# Designing a nanobody against a bacterial plasmid stabilization protein

The target, a bacterial plasmid stabilization protein: MYTIVVSHSAEKDLERLPNAILKRVVIAIDGLASEPRPSGCKKLKGEKEQLYRVRIGDYRIIYMIADKIQVVDIRRIRHRKEVYE

The starting nanobody (both chains are numbered sequentially): EVQLAESGGGLVEPGGSLRLSCAASGRITLEPRMGWGRQAPGKQRELVATISSGGSTDYVDSVKGRFTISRDNAKNTVYLQMNSLKPEDTAVYYCNAKYYDREAERINSWGQGTQVTVSS

Here is the predicted structure of the unmutated complex.
Amino acid sequence: MYTIVVSHSAEKDLERLPNAILKRVVIAIDGLASEPRPSGCKKLKGEKEQLYRVRIGDYRIIYMIADKIQVVDIRRIRHRKEVYE
Amino acid sequence: EVQLAESGGGLVEPGGSLRLSCAASGRITLEPRMGWGRQAPGKQRELVATISSGGSTDYVDSVKGRFTISRDNAKNTVYLQMNSLKPEDTAVYYCNAKYYDREAERINSWGQGTQVTVSS
């Protein structure tokens, strides 16, 4: 299984999430430990790091996968409107 | 339910060192931050060091340069290396975890504590 780590930015993002979406997001992040590339994930183009996103409602979980050390690093949890930054 | 098991406390002379360990067990759905707090007799419990799952650390001024927090995410274990101990460091030290449970409730959990006594 992969180890889930949460960046400082993602820690703050989790604190700001509406309760209605928080449960789904937490469950989705937990699921990345056993399957870091779930159905519907998308690898982000043009990045040197292996950045991925998954969609949960109107939100995106942005994360990095380091396969060699089996780490999933949760980078951001952003509303779809904010993802283009 | 998450359980926090502290170890490593004891009696030490001023200037000595101790290393505290805290193992987190049980179902942790998502844990972004762990830490150590302490409570001296007659005082309020205070956080002294925290560490994110990504390794970012924070310390109160009274322990900077003397205490080092670290973690092993594969073992869900956090450590506090305490050097140059002073009598004023005497306290019960508590492990702390801030996490989300299976219901995605935000939980702030504390262990049972381990006594650290710095005395000649």

All structures and binding outcomes here were computed, and none was measured.

## Candidate 1

The first mutation was S to F at binder position 53. This CDR2 serine lay against a target strand, packing on V5 and hydrogen bonding to the V6 backbone. Predicted binding was sharply reduced, and no reliable complex emerged. Phenylalanine has no hydroxyl and may have been too bulky here.

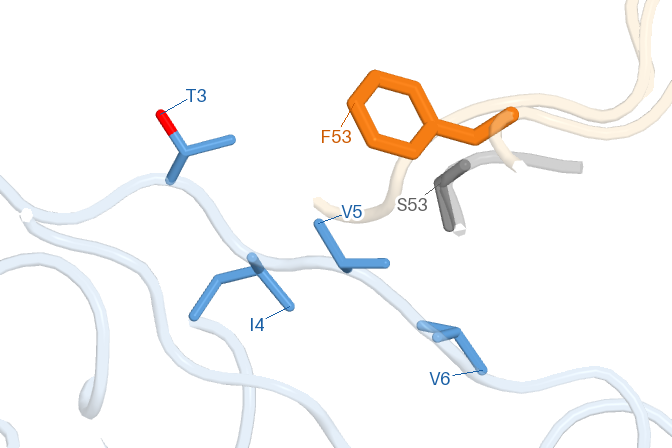
S to F at position 53 near target T3, I4, V5 and V6, with the old side chain gray, the new one orange and target residues blue. Only one of the repeated predictions is pictured each time, with dashes for its possible hydrogen bonds; the text counts only contacts that most of the models share.

## Candidate 2

Next came G to W at position 54, where the CDR2 glycine grazed target V5 and V6. The calculation strongly disfavored it. The binder could not be placed with confidence, perhaps because the indole crowded the strand.

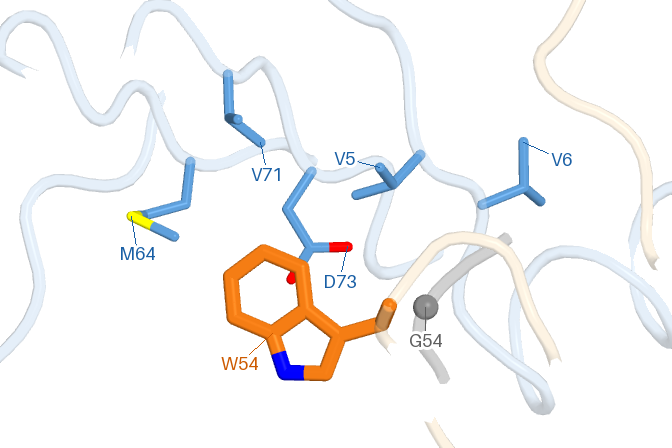
G to W at position 54, with target V5, V6, M64, V71 and D73.

## Candidate 3

In CDR3, D to T at position 101 replaced an aspartate that only brushed target V26. The result was a predicted gain, and this candidate became the parent.

Threonine touched V26 just as lightly, but binder R102 gained a salt bridge to target D30, while binder A104 stopped packing on V26. Removing a neighboring negative charge may have freed the arginine to reach the target.

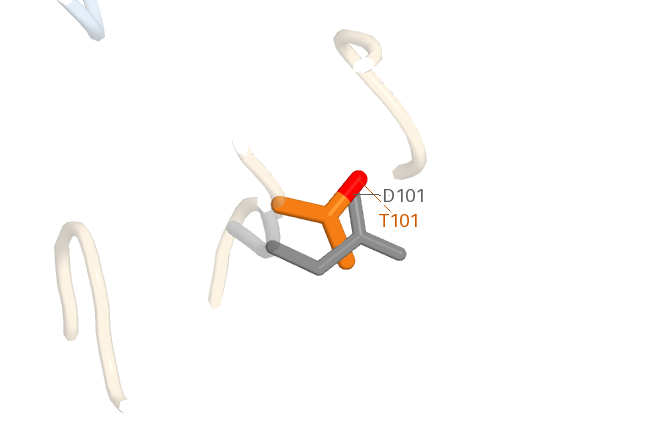
D to T at position 101, with no target residue near enough to draw.

## Candidate 4

The mutation T to I at position 29 altered a CDR1 threonine resting on target V26 and D30. Predicted binding was reduced. Isoleucine kept only the D30 contact, and a purely nonpolar side chain may be a poorer neighbor for that carboxylate.

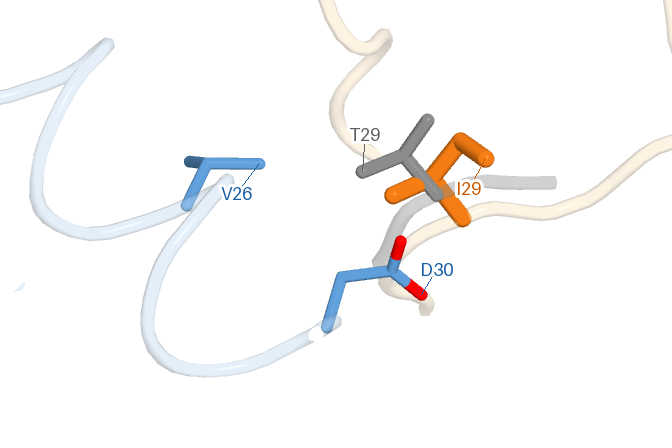
T to I at position 29, with target V26 and D30.

## Candidate 5

This candidate combined S to Y at position 53 with A to Y at position 104. The serine bonded to the target's V6 backbone, and the CDR3 alanine sat against helical L22 and K23. A large predicted loss followed, with no dependable pose. Either ring could have crowded a site previously filled by a small residue.

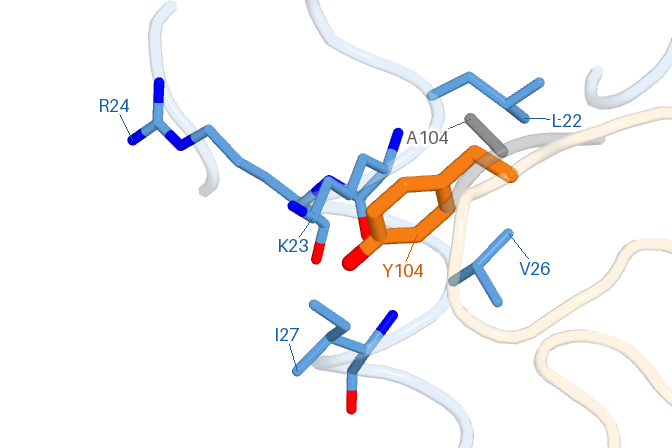
A to Y at position 104, laid onto the parent's pose, with target L22, K23, R24, V26 and I27.

## Candidate 6

With Y to W at position 100, a larger ring replaced the CDR3 tyrosine covering target L14, L22 and V26. This was disfavored by the calculation.

Tryptophan kept those contacts and added E15. However, binder R33 stopped packing on target E11, and binder R106 lost hydrogen bonds to the target's L14 and L17 backbone. The extra bulk probably disturbed these neighbors.

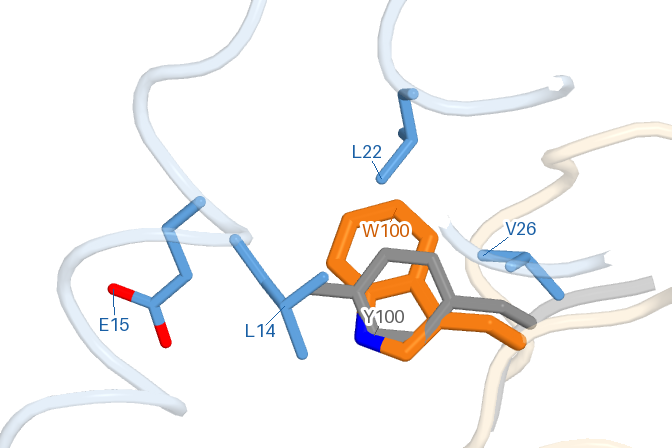
Y to W at position 100, with target L14, E15, L22 and V26.

## Candidate 7

Here R to N at position 27 accompanied R to M at position 106. Binder R27, in CDR1, had no lasting target contact. R106 hydrogen bonded to the backbone of target L14, E15 and L17 and packed on E15 and L22. The pair gave a predicted loss.

Neither new residue held a steady contact, and binder L30 left target L14. Methionine cannot donate arginine's side-chain hydrogen bonds, a likely cause, though it was not tested alone.

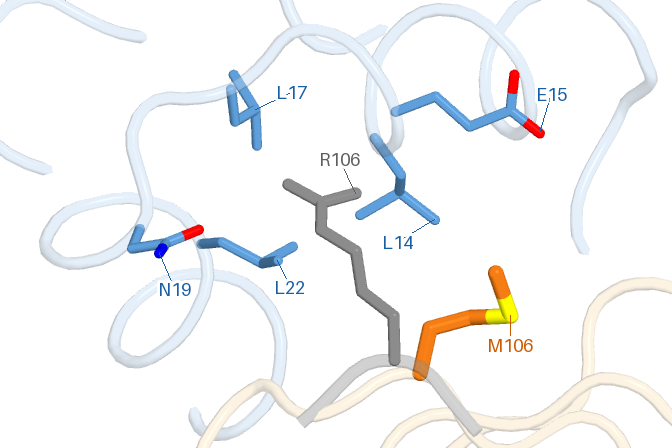
R to M at position 106, with target L14, E15, L17, N19 and L22.

## Candidate 8

The mutations were S to N at position 53 and R to Y at position 106, both replacing residues that hydrogen bonded to the target's backbone. Predicted binding fell steeply, and no convincing complex formed. Both substitutes can donate hydrogen bonds, but their reach and geometry may have been unsuitable.

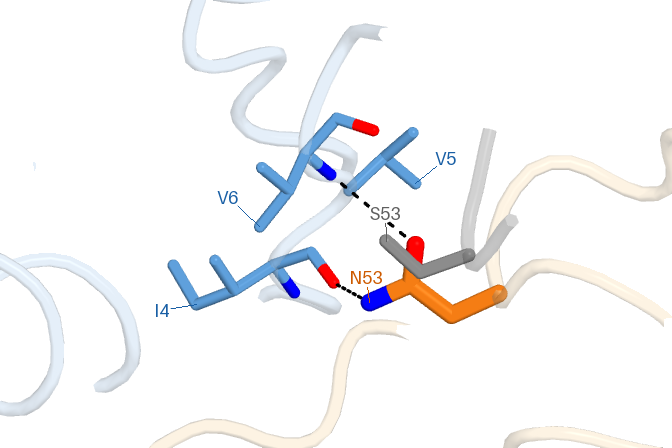
S to N at position 53, with target I4, V5 and V6.

## Candidate 9

In CDR1, R to K at position 27 was paired with L to P at position 30. The arginine made no steady contact, while the leucine packed on target L14, V26 and I29. The calculation disfavored the pair.

Lysine grazed target M1, and proline packed on target I4, V6 and I29. Binder T29 traded D30 for I4, and binder E31 packed on T3 and made a backbone-to-backbone hydrogen bond with I4. Binder P32 lost V6 and E11. The loop seems to have shifted toward the strand at the expense of its helix contacts.

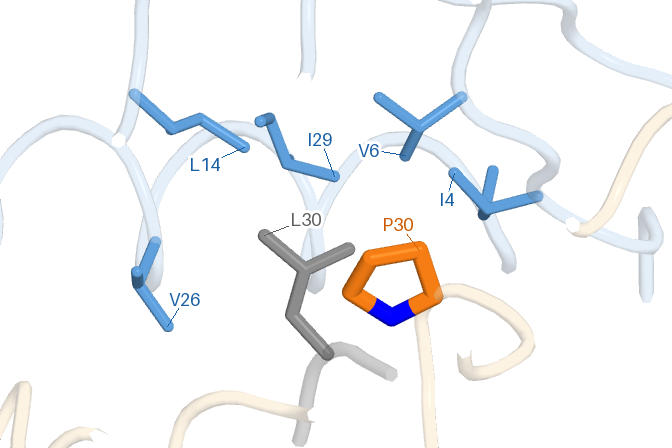
L to P at position 30, with target I4, V6, L14, V26 and I29.

## Candidate 10

This candidate carried T to R at position 29 and E to D at position 103. The threonine touched target V26 and D30; the CDR3 glutamate had no stable contact in the parent. The predicted loss was large, and no trustworthy pose remained. Arginine might have paired with D30, but its length may not have fit.

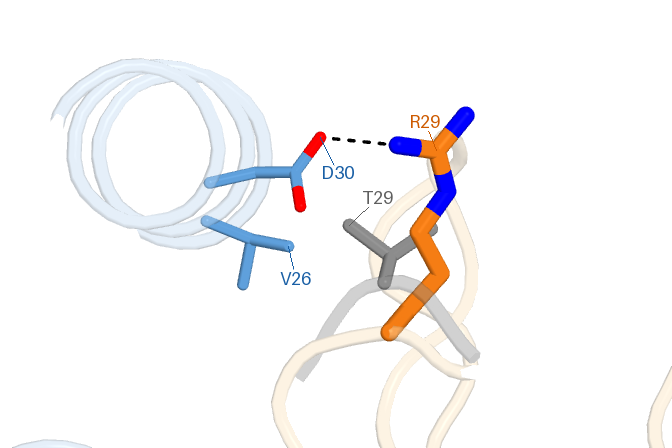
T to R at position 29, with target V26 and D30.

## Candidate 11

Charges entered through S to D at position 53 and Y to R at position 100. The serine had bonded to target V6, and the tyrosine had covered L14, L22 and V26. Predicted binding was greatly reduced, with no reliable placement. Aspartate normally cannot donate a side-chain hydrogen bond, and arginine suits a hydrophobic patch poorly, so either could have been responsible.

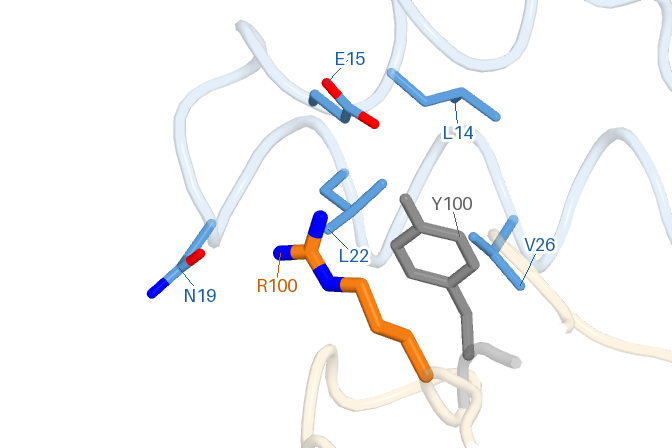
Y to R at position 100, with target L14, E15, N19, L22 and V26.

## Candidate 12

Here T to I at position 29 was joined by A to G at position 104. The threonine rested on target V26 and D30, the alanine on L22 and K23. The calculation favored the combination, which became the parent.

Isoleucine touched only D30, and glycine barely reached L22 and K23. Since the isoleucine alone had been disfavored on the same parent, the gain pointed to glycine. The contacts did not explain it, though glycine's backbone freedom may have eased the CDR3 conformation.

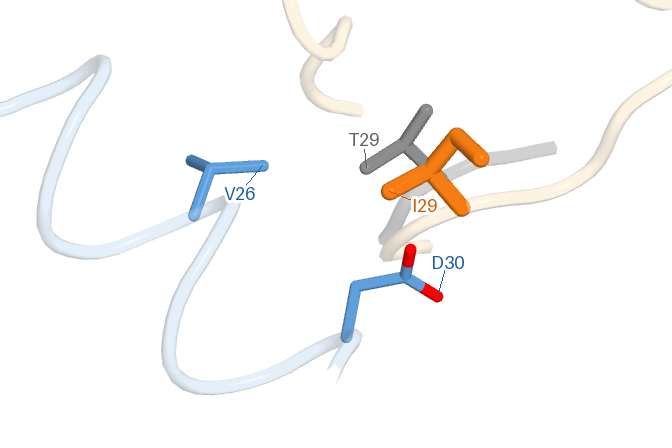
T to I at position 29, with target V26 and D30.

## Candidate 13

The next pair was R to K at position 33 and Y to G at position 100. The CDR1 arginine packed on target E11 and formed a salt bridge with it, while the tyrosine covered L14, L22 and V26. A large predicted loss resulted, without a credible complex. Lysine preserved the charge, so losing the ring was the likelier cause, although the mutations were not separated.

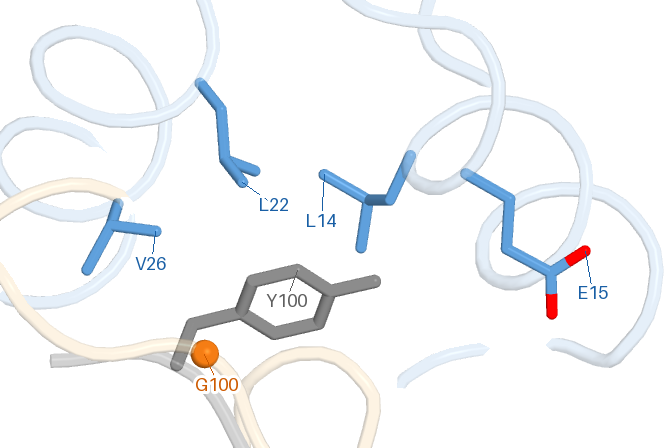
Y to G at position 100, with target L14, E15, L22 and V26.

## Candidate 14

This candidate made L to M at position 30 and P to V at position 32. The leucine packed on target L14, V26 and I29, and the proline on V6 and E11. Predicted binding was reduced.

Methionine kept leucine's partners and added V6, but valine held only E11, and binder R102 stopped packing on target I27. More flexible residues may have loosened CDR1.

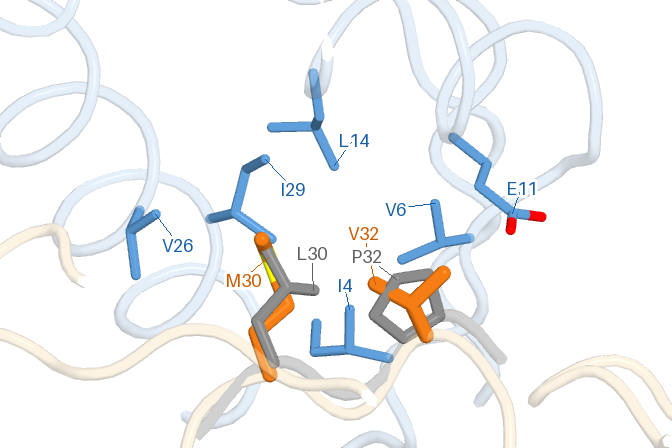
L to M at position 30 and P to V at position 32, with target I4, V6, E11, L14, V26 and I29.

## Candidate 15

A reversion, I to T at position 29, came with E to L at position 31. The binder's isoleucine touched target D30, and the glutamate had no steady partner. Predicted binding was improved, making this the parent.

Threonine regained V26 alongside D30, the new leucine made no lasting contact, and binder L30 lost target L14. The result agreed with the earlier preference for threonine, but neither mutation was isolated on this parent.

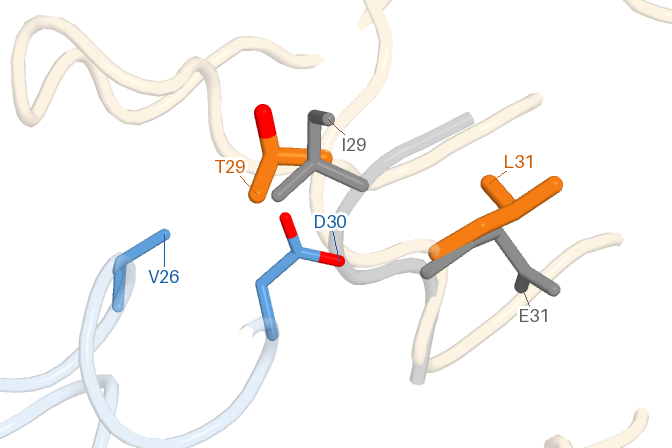
I to T at position 29 and E to L at position 31, with target V26 and D30.

## Candidate 16

The mutations were R to A at position 33 and G to Q at position 104. The arginine paired with target E11, and the glycine skimmed L22 and K23. They were strongly disfavored by the calculation, which found no secure pose. Alanine could not form the salt bridge, and glutamine may have crowded the helix.

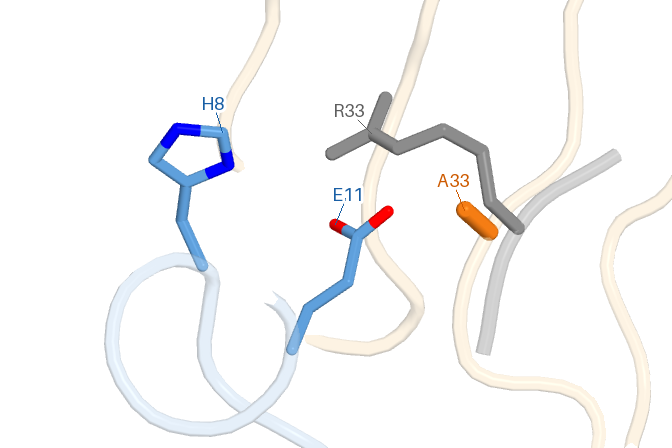
R to A at position 33, with target H8 and E11.

## Candidate 17

Here R to H at position 33 accompanied R to D at position 102. Binder R33 bridged to target E11, whereas R102 by now only grazed K23 and I27. The predicted loss was large.

Histidine made a hydrogen bond to E11 instead of a salt bridge, and binder P32 lost target V6 and E11. Aspartate still grazed K23 and I27. A weakened E11 anchor was plausible, but the charge reversal could also have contributed.

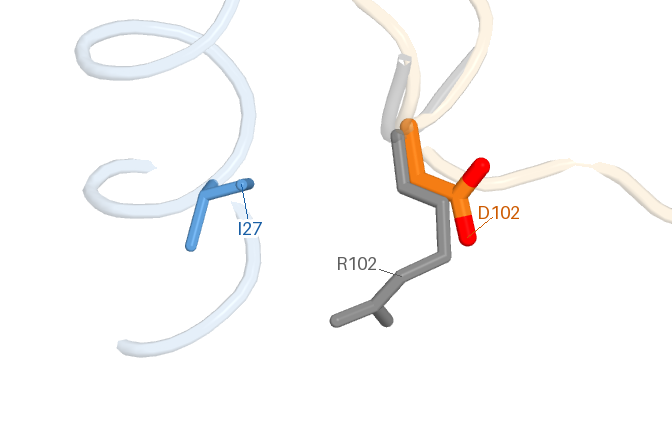
R to D at position 102, with target I27.

## Candidate 18

This candidate paired S to F at position 53 with E to D at position 103. The serine bonded to the target's V6 backbone, and the glutamate lightly touched K23. Predicted binding was much reduced.

Aspartate kept the faint K23 contact. Phenylalanine packed on target T3, I4 and V5 but lost the hydrogen bond, suggesting that added packing did not compensate.

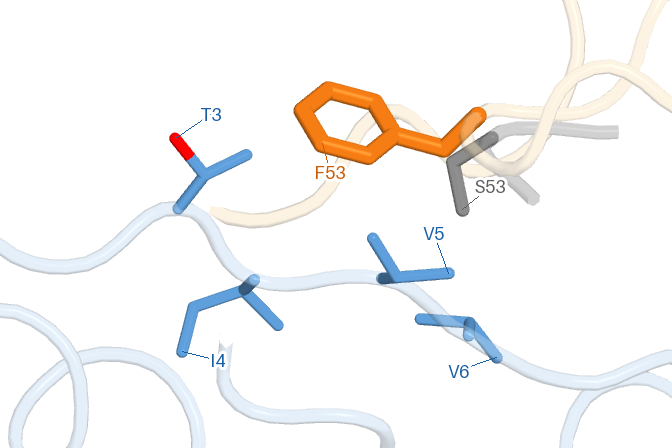
S to F at position 53, with target T3, I4, V5 and V6.

## Candidate 19

Arginines were introduced by G to R at position 54 and Y to R at position 100. The glycine bordered target V5 and V6; the tyrosine covered L14, L22 and V26. The calculation strongly disfavored them and gave no confident placement. Either could have forced a long, charged side chain against nonpolar surface.

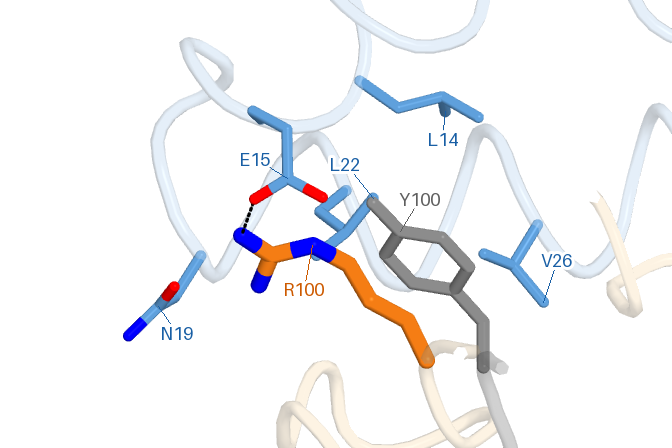
Y to R at position 100, with target L14, E15, N19, L22 and V26.

## The best design and what the target wants

Candidate 15 was best overall, with a confidently modelled interface and a large predicted gain over the start. It retained D to T at position 101, A to G at position 104 and E to L at position 31.

Its sequence: EVQLAESGGGLVEPGGSLRLSCAASGRITLLPRMGWGRQAPGKQRELVATISSGGSTDYVDSVKGRFTISRDNAKNTVYLQMNSLKPEDTAVYYCNAKYYTREGERINSWGQGTQVTVSS

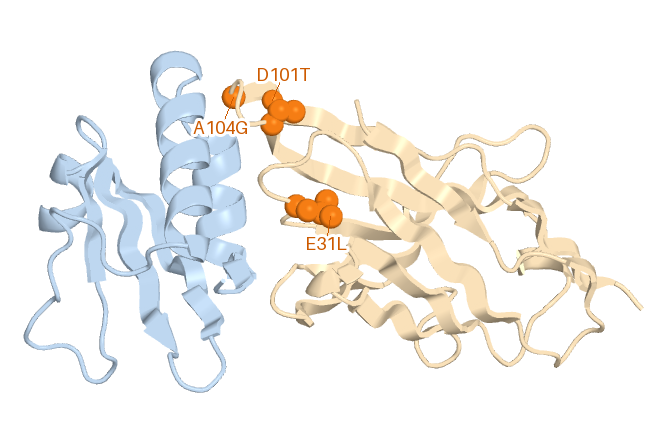
The final complex, with the target pale blue, the binder pale orange and side chains that differ from the start as orange spheres.

The predictions favored nonpolar packing on the target's helices: binder Y100 on L14, L22 and V26, and binder L30 on V26 and I29. The binder's small, polar T29 suited target V26 and D30, and its rigid P32 suited V6 and E11.

Polar anchors completed the interface. Binder R33 formed a salt bridge with target E11, and the small S53 hydrogen bonded to the V6 backbone. Binder R106 bonded to N19 and the L14 and L17 backbone while packing on L22. Evidence for several of these preferences came only from paired mutations.

The retained mutations all lay at positions with little or no final target contact, where the predictions favored uncharged residues, including glycine at 104. They argued against bulk at binder positions 53, 54 and probably 104, against replacing Y100 or the anchoring arginines, and against gaining packing at the cost of established hydrogen bonds.